Engineer: The target is a response regulator receiver from Pleurocapsales, possibly one domain of a larger protein, and the binder is a 67-residue minibinder.

Target sequence: MVFTRSPLRTELLMLQLARKHILAIEVAKDIREIIKRSLGNTANWQVSSVNSIAEGLALIQTQQPDVILLEADLLARCDRHIWQQLQTTACNRSIPIIFMASRVRAMDRLQFQQLGAAKAIALPFDPQELVEAIVQLLK

Starting binder: MSLKEFLEERFGEREKGFPPKAVRAARAAYREVLRRHPNASSEAELERAYKDFIRLYHREALRELER

Folding the sequences together gives this model.
């Protein structure tokens, strides 16, 4: 058995981790679609997508996603109380949040961490990059 | 700063780590965003063009997934 084998071993581990549920909070249709296809085709994960933080909060009241992907620009348009409720609920349920942003400098990563991000991904992303980021968080 | 320089500064180094399908999507998006925003020069104009580049890239990436 080859311990260091790269993508094939990673895919087998994802199949062994059971089917995961990813919640995408993203207004851009093409980004929602690439997320759905990338995660469904590569990892066989279930993807729910909504286009507002309020809708995301409503969804996690009744469902238990394993990871939340959030487009960071939505925070600027979101009621602070609603964001705080989502952040608190996700934290209490150990649901990590990945921020997706058009610019991710060191200062931006610090700001995202203070807002509750477990990880940040720069836009645009390669589909494999997204899968790897989620796998790292679910390990 | 020109949009071409802005794109190279913001995205060009990251492209080096992308697989061939993603590089093709990026090149197609690059050509189109330069066509759509020939005179972008202010910071606000450059940021808007970059968000357009992001959308164009993901559209092209979807096309590459279907091949």

Where is the site?

Analyst: It centers on the target's Ala122 and the following loop, Leu123 to Asp126. Around them lie a helix carrying Asp30, Ile31, Glu33, Ile34 and Arg37, and a loop carrying Ser102 and Arg103. The binder meets this surface mainly with its first and third helices. All structures and outcomes here are computed, and none is measured in an experiment.

Engineer: The starting binder is our running best. What does Lys51His do to it?

Analyst: Predicted affinity is about the same. Lys51, in the binder's third helix, forms a salt bridge with the target's Asp73, whereas histidine only grazes Asp73 and Ser102. That bridge seems to contribute little. Lysine stays.

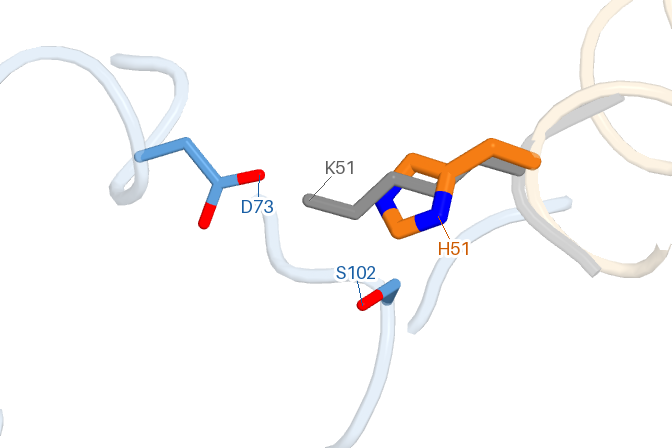
Lys51His beside the target's Asp73 and Ser102, with the old side chain gray, the new one orange and target residues blue. The close-ups each come from a single predicted structure, whose polar contacts are dashed; the text counts only contacts that most of the models share.

Engineer: And His58Phe, further along that helix?

Analyst: It makes a far better predicted binder and becomes the running best. Histidine lies against the target's Ile31, Ile34, Pro124 and Phe125. Phenylalanine keeps those neighbors and also reaches Asp30 and Leu123. This pocket is largely hydrophobic, so a larger ring with no polar nitrogens to bury probably suits it better.

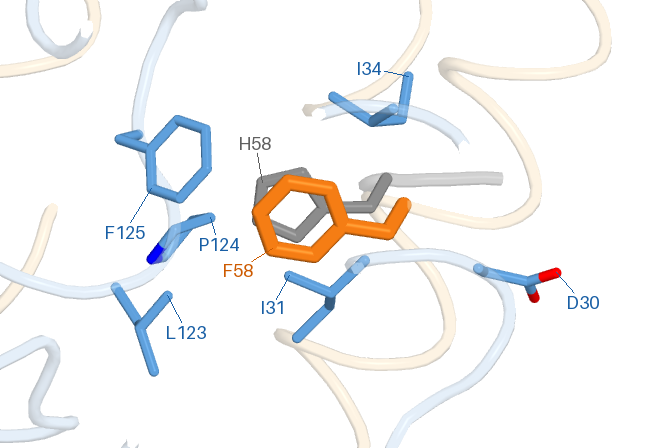
His58Phe among the target's Asp30, Ile31, Ile34, Leu123, Pro124 and Phe125.

Engineer: How does Phe18Met fare?

Analyst: The predicted effect is negative, so Phe18 stays. From the loop after the binder's first helix, its ring rests on the target's Phe125 and Asp126. Methionine only brushes these and Pro124, and the binder's Arg10 loses its hydrogen bond to the target's Ser102 backbone. A flexible chain apparently cannot replace the broad, flat ring.

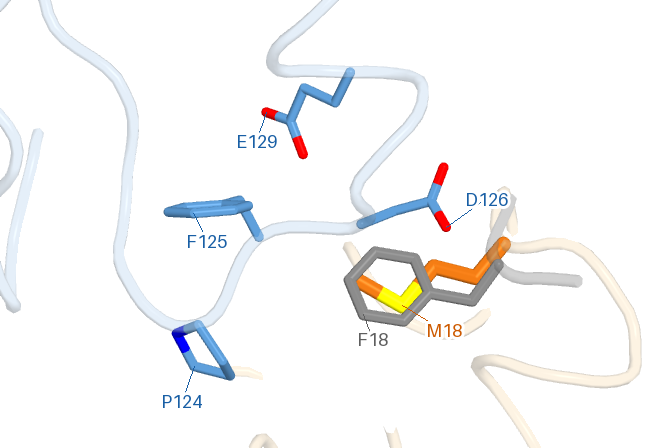
Phe18Met near the target's Pro124, Phe125, Asp126 and Glu129.

Engineer: What about Ala61Leu?

Analyst: Predicted affinity is higher, and Leu61 joins Phe58 in the running best. Alanine, in the third helix, hardly reaches the target's Ile34. Leucine settles against both Ile34 and Pro127, and the binder's Tyr57 gains contact with the target's Phe125. The longer side chain likely fills vacant hydrophobic space.

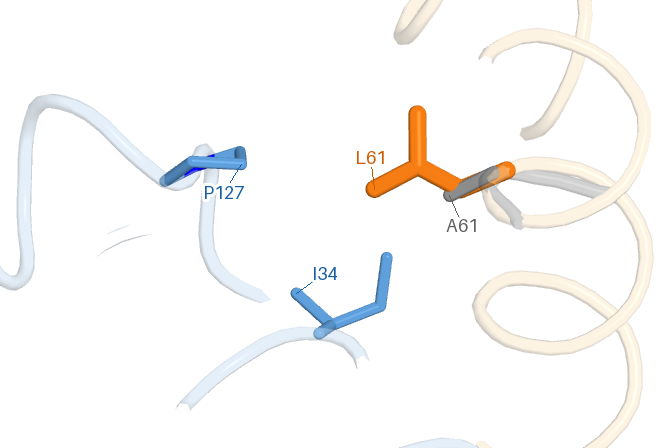
Ala61Leu with the target's Ile34 and Pro127.

Engineer: What comes of Arg55Tyr?

Analyst: It is predicted to be tolerated, with no real gain. Arg55, also in the third helix, has no lasting contact with the target, while tyrosine leans on the target's Ala28 and Ile31. Extra contact does not always improve a prediction, and arginine is kept.

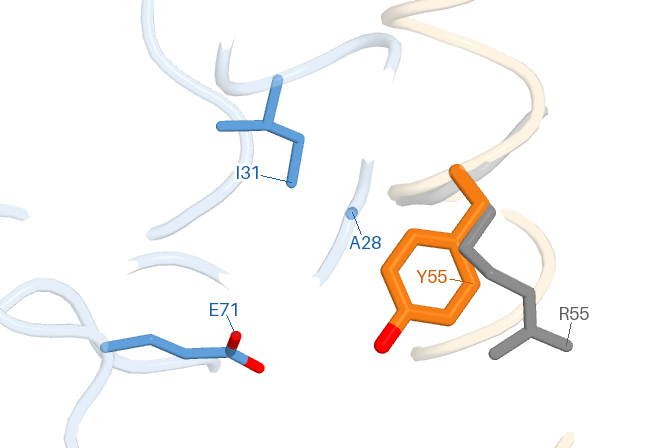
Arg55Tyr near the target's Ala28, Ile31 and Glu71.

Engineer: How does the round with Ile54Leu go?

Analyst: Predicted affinity is much lower, so isoleucine stays. It sits in the third helix against the target's Ser102 and Leu123. Leucine trades Ser102 for Pro124, and the binder's Arg10 loses its hydrogen bond to Ser102. The side chains are isomers, which suggests that shape matters here: isoleucine branches nearer the backbone.

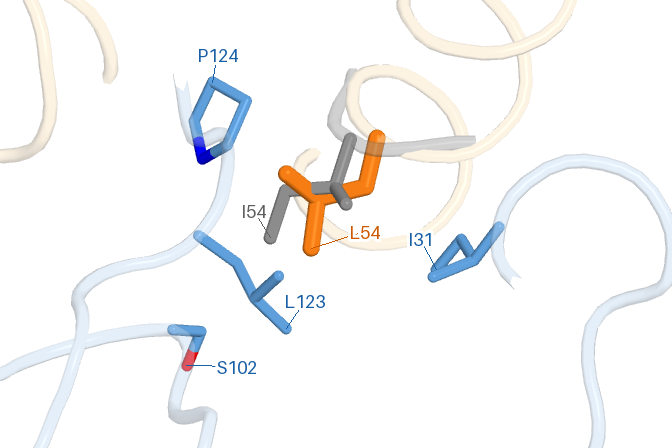
Ile54Leu with the target's Ile31, Ser102, Leu123 and Pro124.

Engineer: And Ile54Met?

Analyst: That is computed to be unfavorable, though less severely. Methionine touches the target's Ser102 and Leu123 just as isoleucine does, so the contacts alone don't explain it. Both replacements lack isoleucine's early branch, which may provide the snugger fit. Ile54 remains.

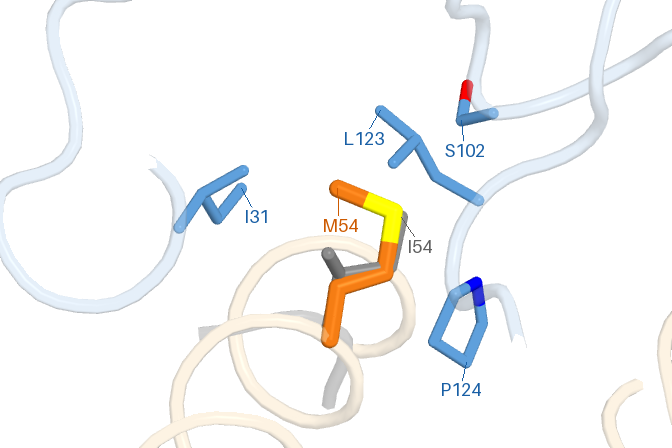
Ile54Met with the target's Ile31, Ser102, Leu123 and Pro124.

Engineer: What happens with Leu62Ile?

Analyst: The predicted effect is neutral. Leucine, late in the third helix, lies across the target's Asp30, Glu33, Ile34 and Arg37, and isoleucine retains all but Arg37. This more polar stretch seems less particular about branching. Leu62 is kept.

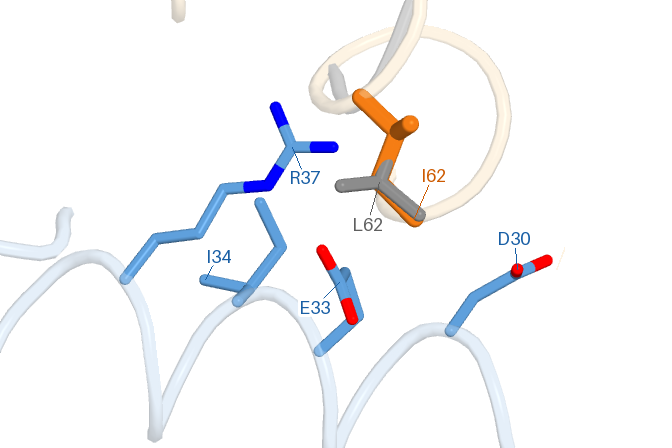
Leu62Ile against the target's Asp30, Glu33, Ile34 and Arg37.

Engineer: What does Phe58Tyr do?

Analyst: It is predicted to be severely damaging, and phenylalanine stays. Tyrosine has the same neighbors and even adds a hydrogen bond to the target's Phe125 backbone. Meanwhile the binder's Lys51 gains contact with Ser102, but its Tyr57 no longer rests on Phe125. The hydroxyl may crowd the pocket or cost more to bury than its bond repays. Together with histidine's showing, this suggests the pocket prefers a wholly nonpolar ring.

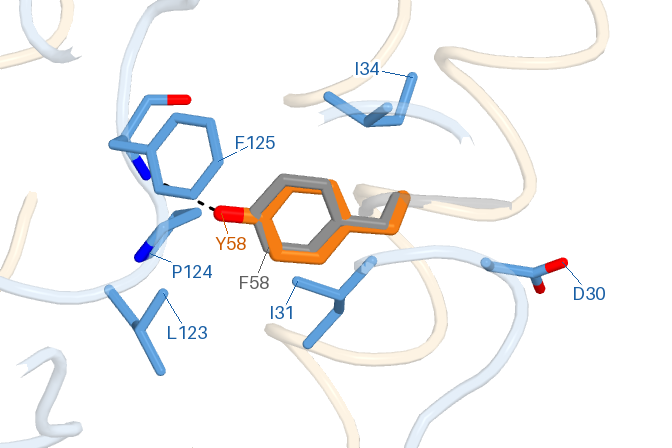
Phe58Tyr among the target's Asp30, Ile31, Ile34, Leu123, Pro124 and Phe125.

Engineer: And next door, Tyr57Phe?

Analyst: Predicted affinity is essentially unchanged. Tyrosine covers the target's Pro124 and Phe125 and hydrogen-bonds to the Phe125 backbone, while phenylalanine keeps only Pro124. The hydroxyl therefore looks dispensable, though the running best retains it.

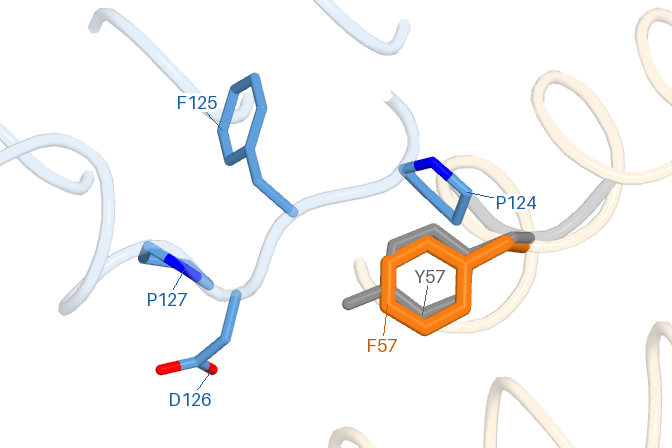
Tyr57Phe beside the target's Pro124, Phe125, Asp126 and Pro127.

Engineer: How about Tyr50Phe?

Analyst: This is computed to be neutral, so Tyr50 stays in the third helix. Either ring rests on the target's Ser102. Phenylalanine gives up the hydrogen bond to the target's Leu123 backbone, while the binder's Glu47 gains a salt bridge with the target's Arg103. The hydrogen bond may be minor, or the bridge may offset its loss.

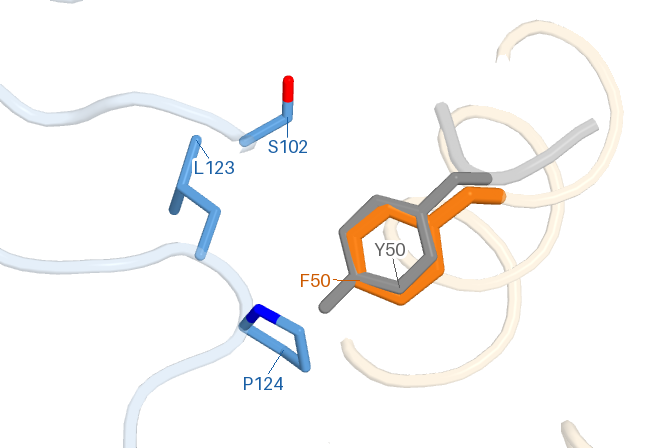
Tyr50Phe near the target's Ser102, Leu123 and Pro124.

Engineer: What is the outcome of His37Tyr?

Analyst: It is neither a better nor a poorer predicted binder. This position lies in a binder loop, where neither side chain makes sustained contact with the target. Histidine is retained.

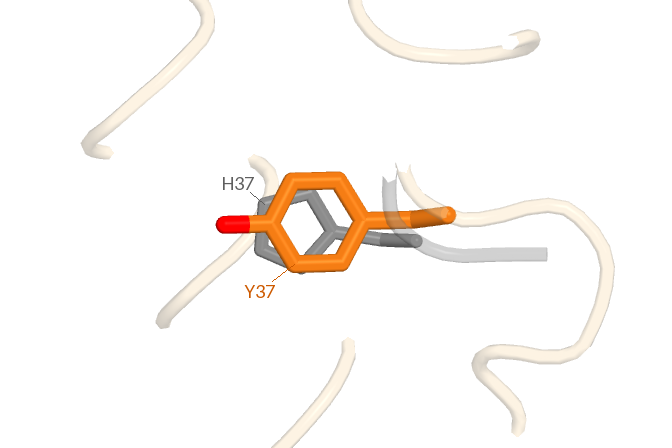
His37Tyr, with no target residue close enough to be drawn.

Engineer: And Glu9Asp?

Analyst: The substitution is predicted to be tolerated, without benefit. Both acids form a salt bridge from the binder's first helix to the target's Arg105, so the shorter one evidently still reaches. Glu9 stays.

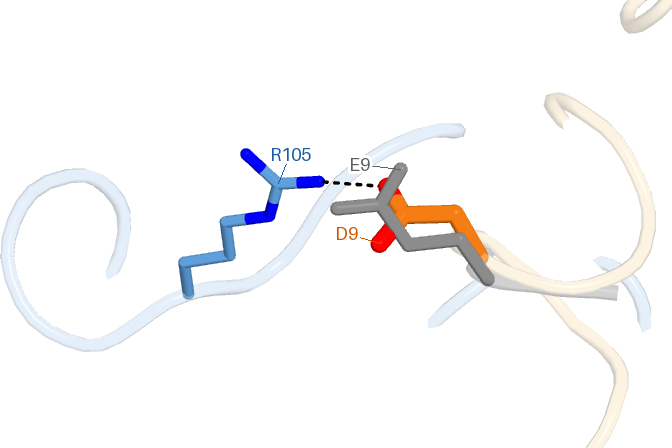
Glu9Asp with the target's Arg105.

Engineer: What does Tyr57His give?

Analyst: A poorer predicted binder, so tyrosine stays. Histidine keeps the target's Pro124 but loses both the packing and the hydrogen bond at Phe125. Elsewhere, the binder's Ile54 gains Pro124 and its Arg59 pairs with Asp30, while its Leu62 leaves Arg37. Phenylalanine also loses Phe125, at no predicted cost, so the likelier problem is histidine's smaller, more polar ring.

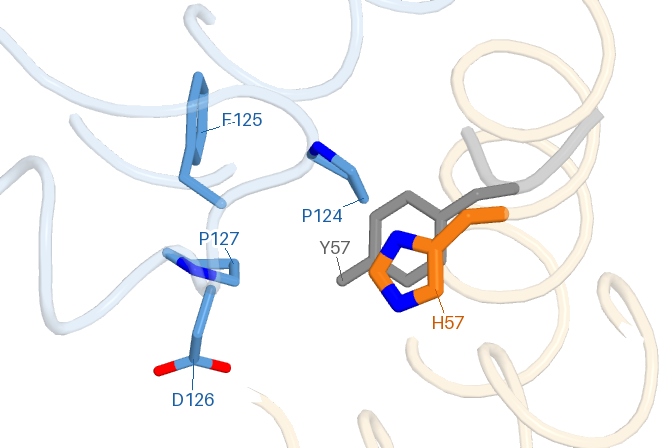
Tyr57His beside the target's Pro124, Phe125, Asp126 and Pro127.

Engineer: How does Tyr50Asn turn out?

Analyst: Predicted affinity is lower, and Tyr50 is kept. Asparagine scarcely reaches the target's Ser102 and makes no hydrogen bond to Leu123, and the binder's Arg10 loses its bond to Ser102. Since phenylalanine is tolerated here, the missing ring is probably what counts.

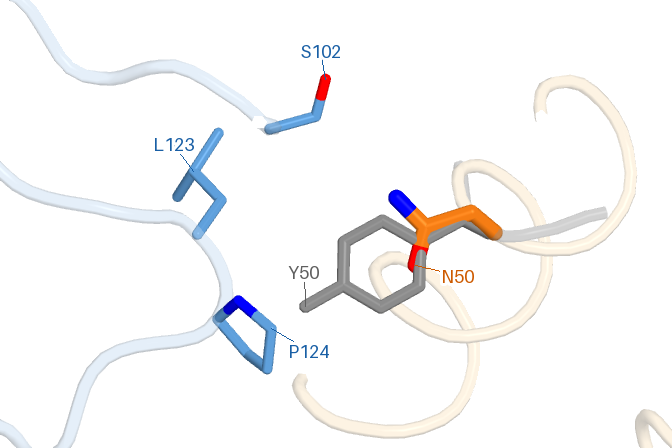
Tyr50Asn near the target's Ser102, Leu123 and Pro124.

Engineer: What about Pro19Gly?

Analyst: It is computed to be favorable and enters the running best. Proline, in the loop after the binder's first helix, rests on the target's Asp126. Glycine hardly touches that residue, but Ala22 in the binder's second helix now lies against it. A more flexible loop may let that helix settle closer, though the contacts don't establish this.

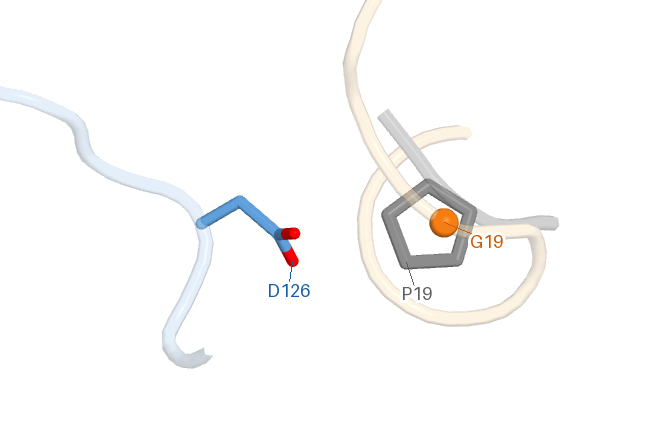
Pro19Gly next to the target's Asp126.

Engineer: And Glu66Gln?

Analyst: Predicted affinity holds about level. Glutamate, at the end of the third helix, forms a salt bridge with the target's Arg37. Uncharged glutamine only skims it, and the binder's Leu62 loses contact with Asp30. This bridge appears to add little, and Glu66 stays.

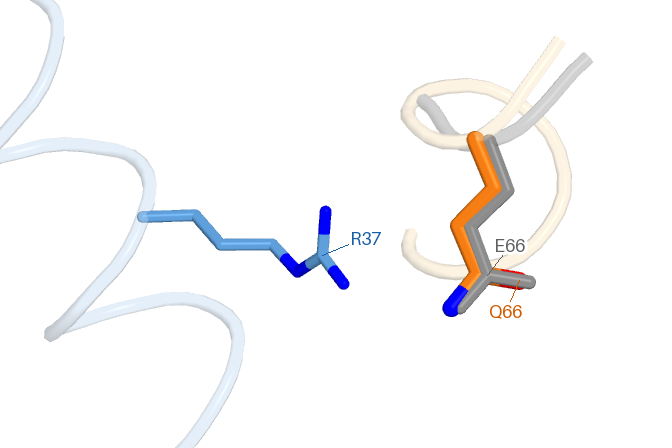
Glu66Gln with the target's Arg37.

Engineer: Where does that leave the design?

Analyst: The overall best carries Pro19Gly/His58Phe/Ala61Leu. It is a far better predicted binder than the start, and its interface is modelled with confidence.

Final binder: MSLKEFLEERFGEREKGFGPKAVRAARAAYREVLRRHPNASSEAELERAYKDFIRLYFRELLRELER

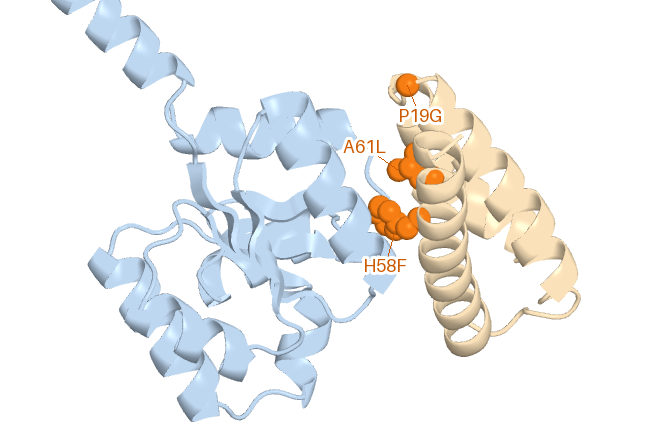
The whole final complex, with the target pale blue, the binder pale orange and the side chains that differ from the start as orange spheres.

Engineer: So what does this target want from a binder?

Analyst: The predictions favor closely fitting hydrophobic side chains over the target's Ile31, Ile34 and Leu123 to Pro127. On the binder, that means phenylalanine at 58, isoleucine at 54 and leucine at 61, with tyrosine or phenylalanine at 50 and 57, and leucine or isoleucine at 62. The loop does better with phenylalanine than methionine at 18, and with glycine than proline at 19.

In the model, the binder's Arg10 and Arg14 also hydrogen-bond to the target's backbone, and its Phe11 and Phe53 flank the target's Pro124, but no round substitutes them. The salt bridges from binder positions 51 and 66 look individually optional.

The predictions argue against a polar group on the ring at 58, leucine or methionine at 54, and smaller polar side chains at 50 or 57. At this site, they favor shape and nonpolar fit over simply adding a contact or a hydrogen bond.